The target was the cyclophilin TM1367-like domain-containing protein from Halobacteria.

Target sequence: MSESDLVVTVDGTEIEASWASESPETRRALADVLPVEGRAARWGDELYFDVSVNVDLEPNARAEVEPGTIAYWPQGPAVCLFWGPTPASTGTQPRAASPVNVVAQLDDITPLSRLPDGAGATVRIVDN

Starting minibinder sequence: DEELLSLFPPELHEAVLTALDMYISGKSYETVWERLQTFDFTEEEKKEIDVEVHLYVRINYKEEWKKALNQ

Backbone model:
């Protein structure tokens, strides 16, 4: 029995994820265009790639997020995966360069923590 | 670029422009950070440079940056 809403693939490694409730307009817009795929760039423990979604920041938008967060950055526009500190972080928590709409959470960040330093990755997100 | 440089005192402008050029060229954040370490500035100054330059590139040089990454 699957309890996951999404499968995120990072260079062929599959990670399950579940939608969050914080950004309902962004969730709906992203879900409408799934699957999405891109060559993601690396910035600390963040990977991000462009998506064709146009949604403004929502009321719960924030820069500091939890490890495992999948978020949307309107100014890209981009989808972001966070699993640890970025250069913007002041401690151990992930921090985006500017506020993002949180949309989902990865079940397991271990595969991301094993990525080679500085390496980009091909990221794909599919609904389950 | 004048708007980016206006966020920093002139002493820091060489480092800002260096980081800018490196990010536009598709260099990794580790490589940019290592280059910033060659400047004799505080850790807070170097962190601010990296964050602000990275943000600026993601907004203003998106197409150039994407092109460099795909080479």
């Amino acid at each position: 029995m699957s309890e996951s809403d999404l499968v995120v693939t990072v260079d062929g490694t599959e990670i399950e994820a579940s939608w969050a409730s914080e950004s309902p307009e962004t969730r709906r817009a992203l879900a409408d265009v799934l699957p999405v795929e891109g060559r993601a760039a690396r910035w600390g423990d963040e990977l991000y790639f462009d998506v064709s979604v146009n949604v403004d920041l929502e009321p719960n938008a924030r820069a500091e997020v939890e490890p495992g967060t999948i978020a949307y950055w309107p100014q890209g526009p981009a989808v972001c995966l966070f699993w640890g500190p970025t250069p913007a972080s002041t401690g151990t928590q992930p921090r985006a360069a500017s506020p993002v709409n949180v949309v989902a959470q990865l079940d397991d960040i271990t595969p991301l923590s094993r990525l080679p330093d500085g390496a980009g990755a091909t990221v794909r997100i599919v609904d389950n | 670029d004048e708007e980016l440089l206006s966020l920093f005192p002139p002493e820091l402008h060489e480092a800002v422009l260096t980081a800018l050029d490196m990010y536009i060229s598709g260099k990794s954040y580790e490589t940019v950070w290592e280059r910033l370490q060659t400047f004799d500035f505080t850790e807070e100054e170097k962190k601010e440079i990296d964050v602000e330059v990275h943000l600026y590139v993601r907004i203003n040089y998106k197409e150039e940056w994407k092109k460099a990454l795909n080479q």

Every structure here was predicted, and every binding outcome was inferred from those predictions rather than measured.

The first mutant carried W65H in helix 4 of the binder, where the tryptophan had rested against target A41 and Y48. Predicted affinity rose sharply, and the mutant became the current lead. The histidine only grazed those two residues, but binder Y23 now met target W43 and hydrogen-bonded to it, while binder K62 settled against target D50. The bulky indole may have kept the rest of the binder from seating well.

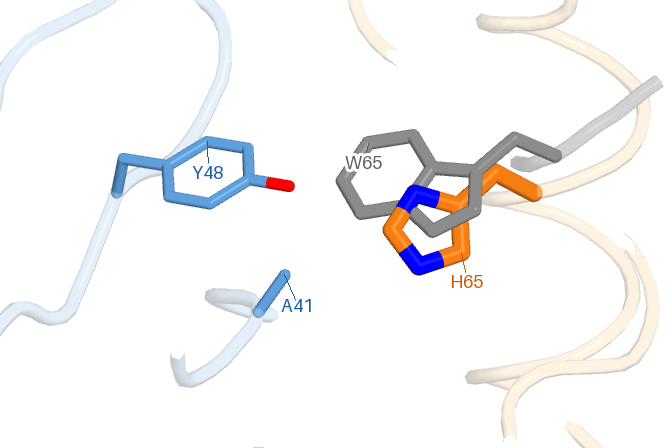
W65H beside target A41 and Y48, with the old side chain in gray, the new one in orange and target residues in blue. Only one of the repeated predictions is pictured each time, with dashes for its possible hydrogen bonds; a bond that most other predictions lack is treated as absent in the text.

H54M/K62R altered two residues of helix 4. H54 had touched target W43 and Y48, with a hydrogen bond to the latter, and K62 had formed a salt bridge with target D50 and a hydrogen bond to the G76 backbone. The pair was predicted to be strongly deleterious and was discarded. M54 retained only W43, while R62 kept the salt bridge and touched G76 without bonding to it. Binder H65 gained a hydrogen bond to target Y48, and binder Y23 lost its bond to W43. Lost polar contacts were a plausible cause, although this mutant could not separate the two substitutions.

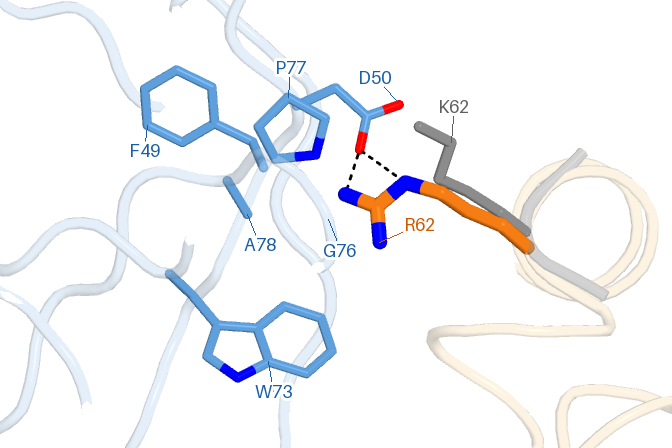
K62R with target F49, D50, W73, G76, P77 and A78.

In Y29V/D50T, the helix 3 tyrosine had lain across target R42, W43 and G44, and the binder's own D50, in helix 4, had touched target P87. Predicted affinity rose, and both substitutions entered the current lead. V29 fitted against W43 and P87, and T50 kept the proline contact. Binder K47 gained a hydrogen bond to the target A88 backbone, binder V51 reached target A97, and binder E30 no longer sat near the like-charged target D117, though binder H54 lost its bond to Y48. Small, uncharged side chains probably suited the largely nonpolar surface of the tryptophan and proline, but the gain belonged to the pair.

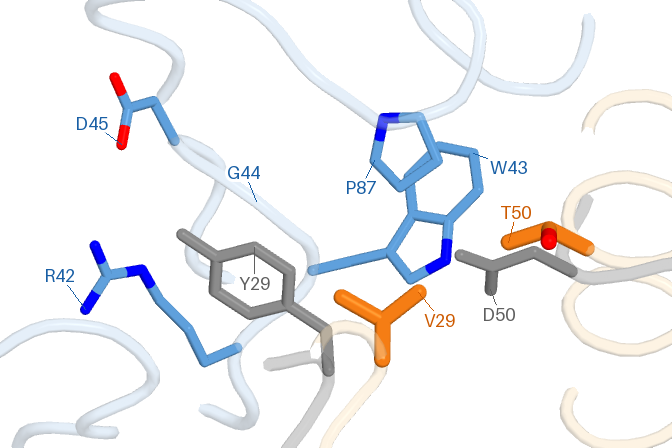
Y29V/D50T with target R42, W43, G44, D45 and P87.

K67R exchanged one basic residue for another at a helix 4 position that had no persistent contact with the target. The substitution was predicted to be neutral and was not kept. Arginine found no partner either, as might be expected when the same charge was placed outside the interface.

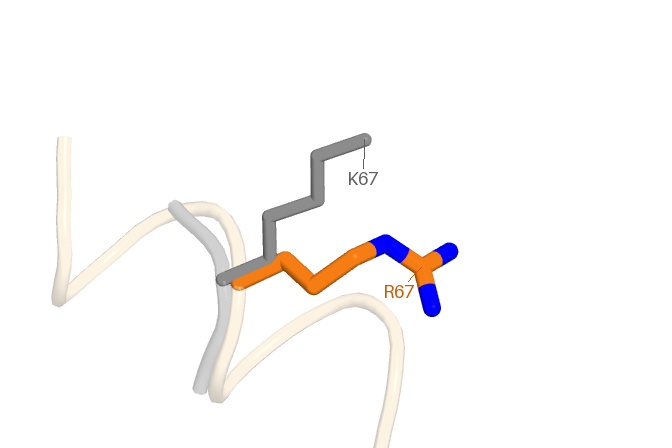
K67R, with no target residue near enough to be drawn.

H54M was next made alone. In the current lead, the histidine lay against target W43 and Y48, and its hydrogen bond now went to W43. Predicted affinity fell steeply, so H54 stayed. Methionine touched W43 without a hydrogen bond and lost Y48, and binder K47 lost its bond to the target A88 backbone. A flat, polar ring seemed to fit these two aromatic residues better than a flexible thioether. This substitution could also have been enough to explain the fall with H54M/K62R, leaving the effect of K62R unknown.

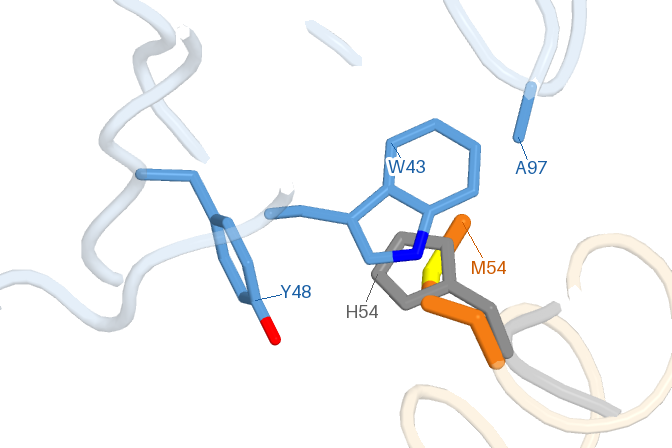
H54M with target W43, Y48 and A97.

Y23S removed an aromatic ring from helix 2 that had leaned on target W43. It was predicted to be strongly beneficial and was carried into the current lead. Serine made no lasting contact with the target, and no other contact was gained, so the contacts did not explain the improvement. One possibility was that the tyrosine had crowded W43, which binder V29, V51 and H54 also engaged.

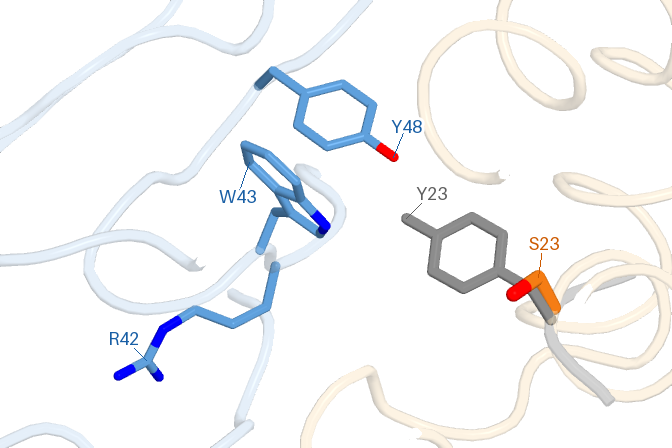
Y23S with target R42, W43 and Y48.

T50Q/K62P replaced the threonine that touched target P87 and the lysine that engaged target D50 and the G76 backbone. A large fall in predicted affinity followed, and neither substitution was retained. The binder could no longer be placed reliably on the target, so no new contacts could be assigned. Proline lacks both the charge of lysine and the backbone NH that a helix uses, which made it a likely culprit, but the glutamine may also have contributed.

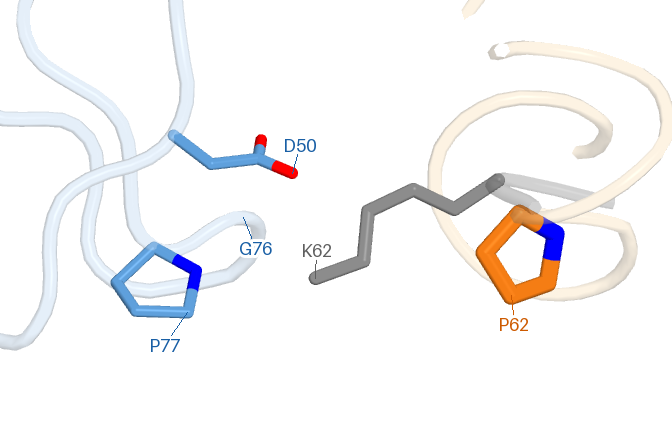
K62P with target D50, G76 and P77.

E30D shortened an acidic side chain in helix 3 that had only brushed target G44 and G118. The change was predicted to be deleterious, and the current lead kept its glutamate. Aspartate had no consistent contact with the target. Because the charge was unchanged, the loss probably reflected its shorter reach or its weaker tendency to form a helix.

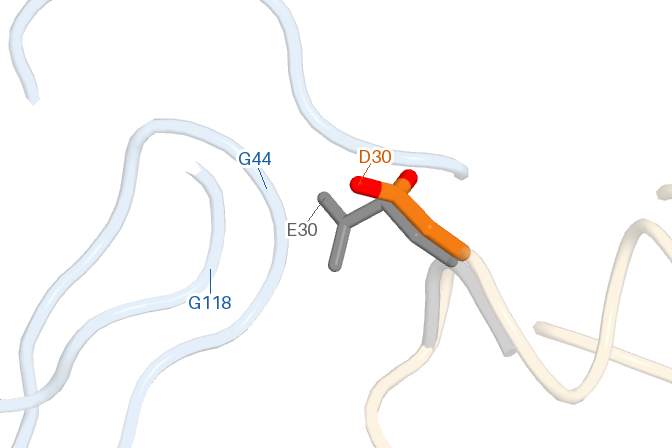
E30D with target G44 and G118.

The serine replaced in S25N lay in helix 2 and had no regular partner on the target. Predicted affinity was essentially unchanged, and the current lead stood. Asparagine also stayed out of the interface. Binder E63 was no longer close to the like-charged target D50, but that relief apparently counted for little.

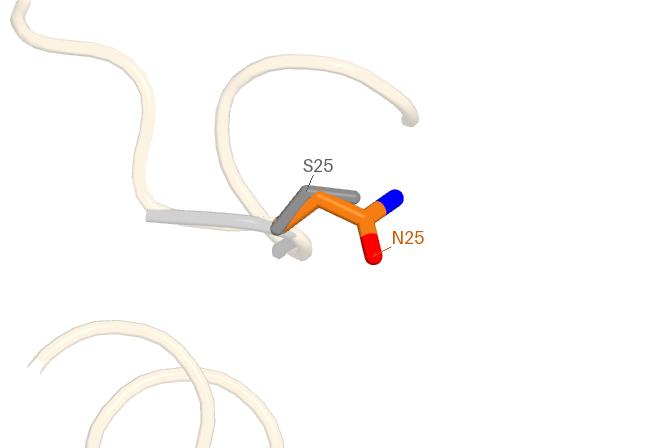
S25N, with no target residue close enough to be shown.

I59T put a small polar residue in place of a helix 4 isoleucine that had rested on target W73. Predicted affinity fell, and the mutant was set aside. Threonine did not maintain contact with the target, and the neighboring binder R58 lost its salt bridge to target E46. The isoleucine probably both covered part of the indole and helped hold this turn of the helix where the arginine could reach its partner.

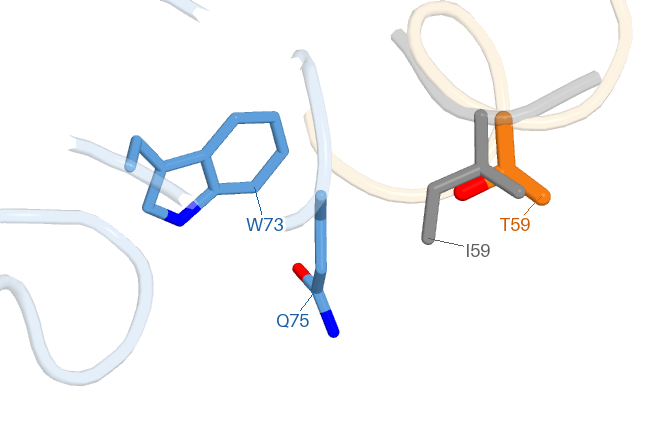
I59T with target W73 and Q75.

H65R revisited position 65, where histidine made only glancing contact with target A41 and Y48. The substitution was predicted to be deleterious, and H65 remained. Arginine nevertheless lay against Y48 and formed a salt bridge with target D50, binder L69 reached target R39, and binder E63 was no longer near D50. These apparently favorable changes did not account for the result. Since histidine fared better than both tryptophan and arginine, a compact side chain may have mattered more here than added contact.

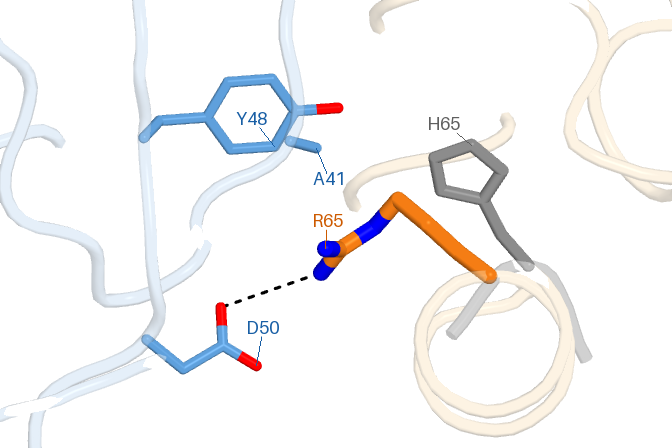
H65R with target A41, Y48 and D50.

L55A trimmed a helix 4 leucine that had nestled against target W73 and A97. Predicted affinity dropped markedly, and the leucine was kept. Alanine still touched W73 but did not reach A97. Farther along the helix, binder L69 parted from target A41 and binder E63 from target D50. A methyl group probably left empty a nonpolar space that leucine had filled.

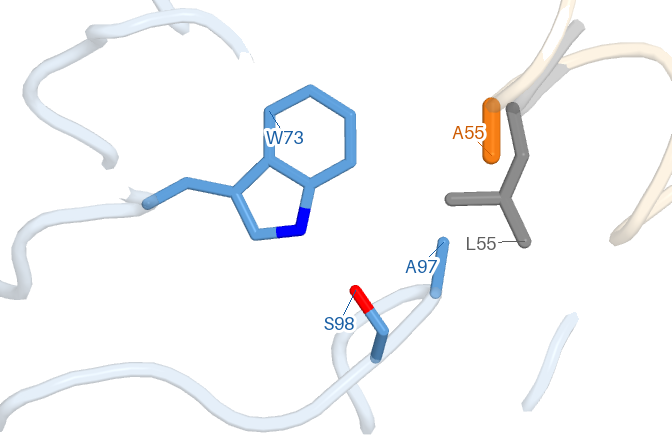
L55A with target W73, A97 and S98.

V29T exchanged a methyl group for a hydroxyl on the helix 3 residue that adjoined target W43 and P87. This was predicted to be strongly deleterious and was not adopted. Threonine touched the same two residues, so the identity of its partners offered no explanation. With shape nearly conserved, the likely cost was that of removing water from a hydroxyl and placing it against nonpolar rings.

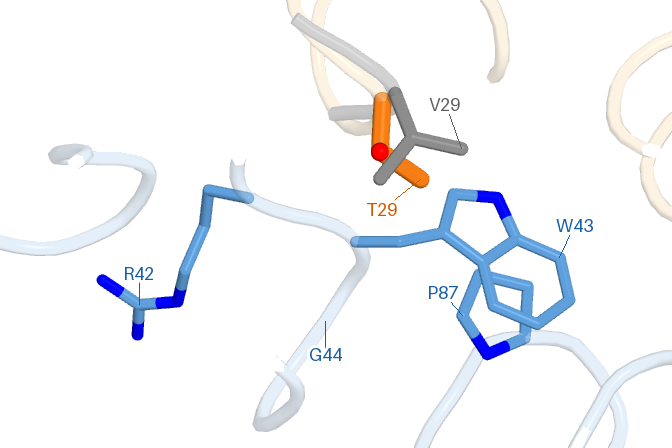
V29T with target R42, W43, G44 and P87.

T50D restored the starting residue at binder position 50, where threonine sat against target P87. Predicted affinity fell by a wide margin, and the current lead was unchanged. Aspartate merely skimmed W43 and P87, binder V29 lost P87, and binder K47 lost its hydrogen bond to the target A88 backbone. A carboxylate apparently hindered close approach to this loop. The reversal suggested that D50T had contributed to the gain from Y29V/D50T, without revealing the share due to Y29V.

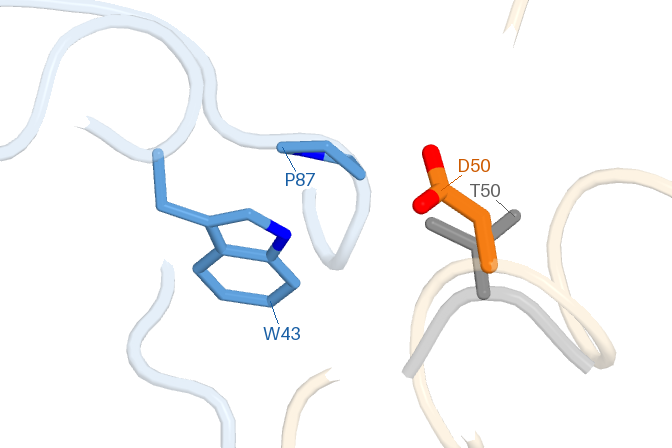
T50D with target W43 and P87.

R58H/I59V changed adjacent residues of helix 4. The arginine had paired with target E46 while lying along Y48 and W73, and the isoleucine had touched W73. The double mutant was predicted to be highly deleterious and was dropped. H58 kept both aromatic contacts and hydrogen-bonded to Y48, but the salt bridge was gone, and V59 only grazed target Q75. Other binder contacts shifted: H54 reached target W73, K62 lay against target G76 rather than D50, and L69 left target A41. Loss of the ion pair and poorer cover of W73 at position 59 could both have contributed.

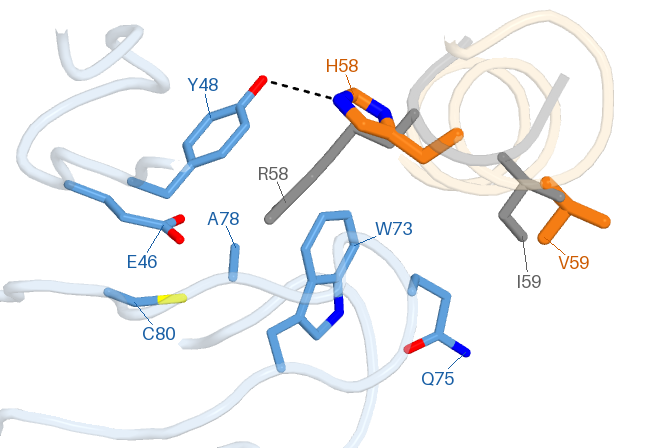
R58H/I59V with target E46, Y48, W73, Q75, A78 and C80.

K66L placed a hydrophobic residue where a helix 4 lysine had formed a salt bridge with target D50. Predicted affinity fell sharply, so the lysine stayed. Leucine made only marginal contact with the aspartate and could not complement its charge. Although binder K62 also paired with D50, the second lysine appeared not to be redundant.

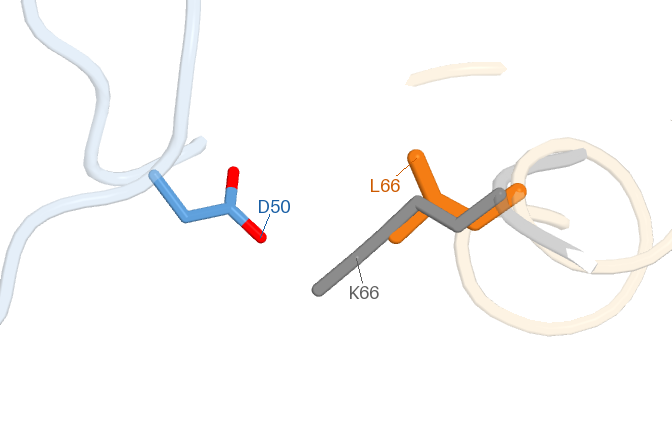
K66L with target D50.

E30L removed the charge from the helix 3 glutamate that lightly touched target G44 and G118. The prediction was strongly deleterious, and the current lead again kept E30. Leucine formed no stable contact, and so small a change in contacts did little to explain so large a fall. Taken with E30D, it suggested that both the length and the charge of glutamate were useful, perhaps partly within the binder itself.

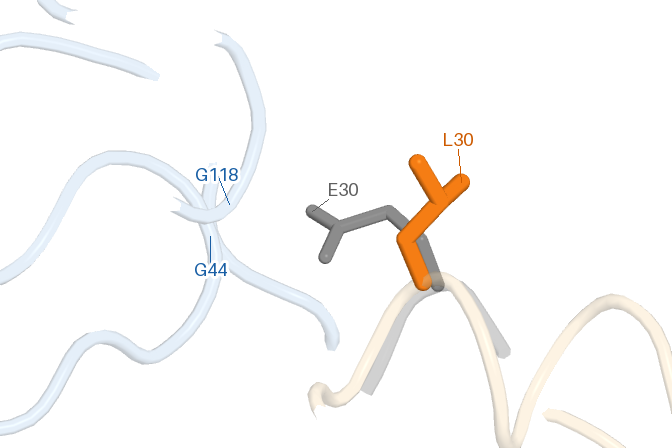
E30L with target G44 and G118.

The best design overall was Y23S/Y29V/D50T/W65H. Its predicted affinity was far above that of the starting binder, and its interface was modelled with confidence.

Final sequence: DEELLSLFPPELHEAVLTALDMSISGKSVETVWERLQTFDFTEEEKKEITVEVHLYVRINYKEEHKKALNQ

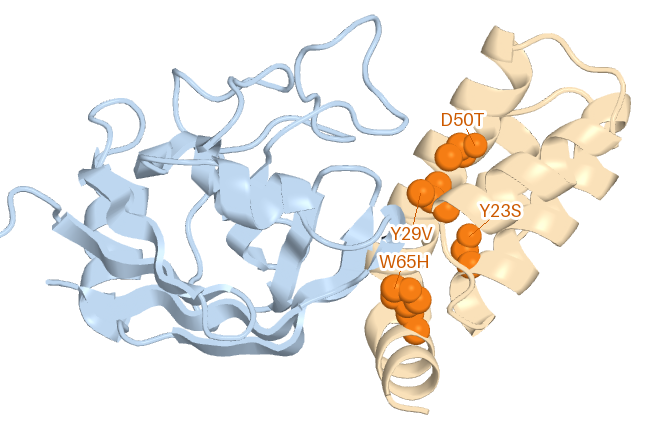
The final complex, with the target in pale blue, the binder in pale orange and the side chains that differ from the start as orange spheres.

The predictions favored a binder that laid helix 4 across target W43, Y48 and W73, with a side chain matched to each part of that surface. Binder position 54 preferred histidine, which combined ring contact with a hydrogen bond. Positions 55 and 59 preferred full-sized aliphatic residues against W73, with L55 also reaching target A97. Beside target W43 and the P87–S89 loop, the favored arrangement was a nonpolar V29 and an uncharged T50, accompanied by V51 and by the hydrogen bonds from K47 to the loop backbone, although those last two positions were never varied. Basic residues complemented the target's acids, with binder R58 at target E46 and binder K62 and K66 at target D50.

At the margins, the predictions favored serine over tyrosine at binder position 23, histidine over larger residues at 65, and glutamate at 30. They disfavored a hydroxyl at 29, a carboxylate at 50, methionine at 54, smaller side chains at 55 and 59, loss of the positive charge at 66 and, probably, proline within helix 4.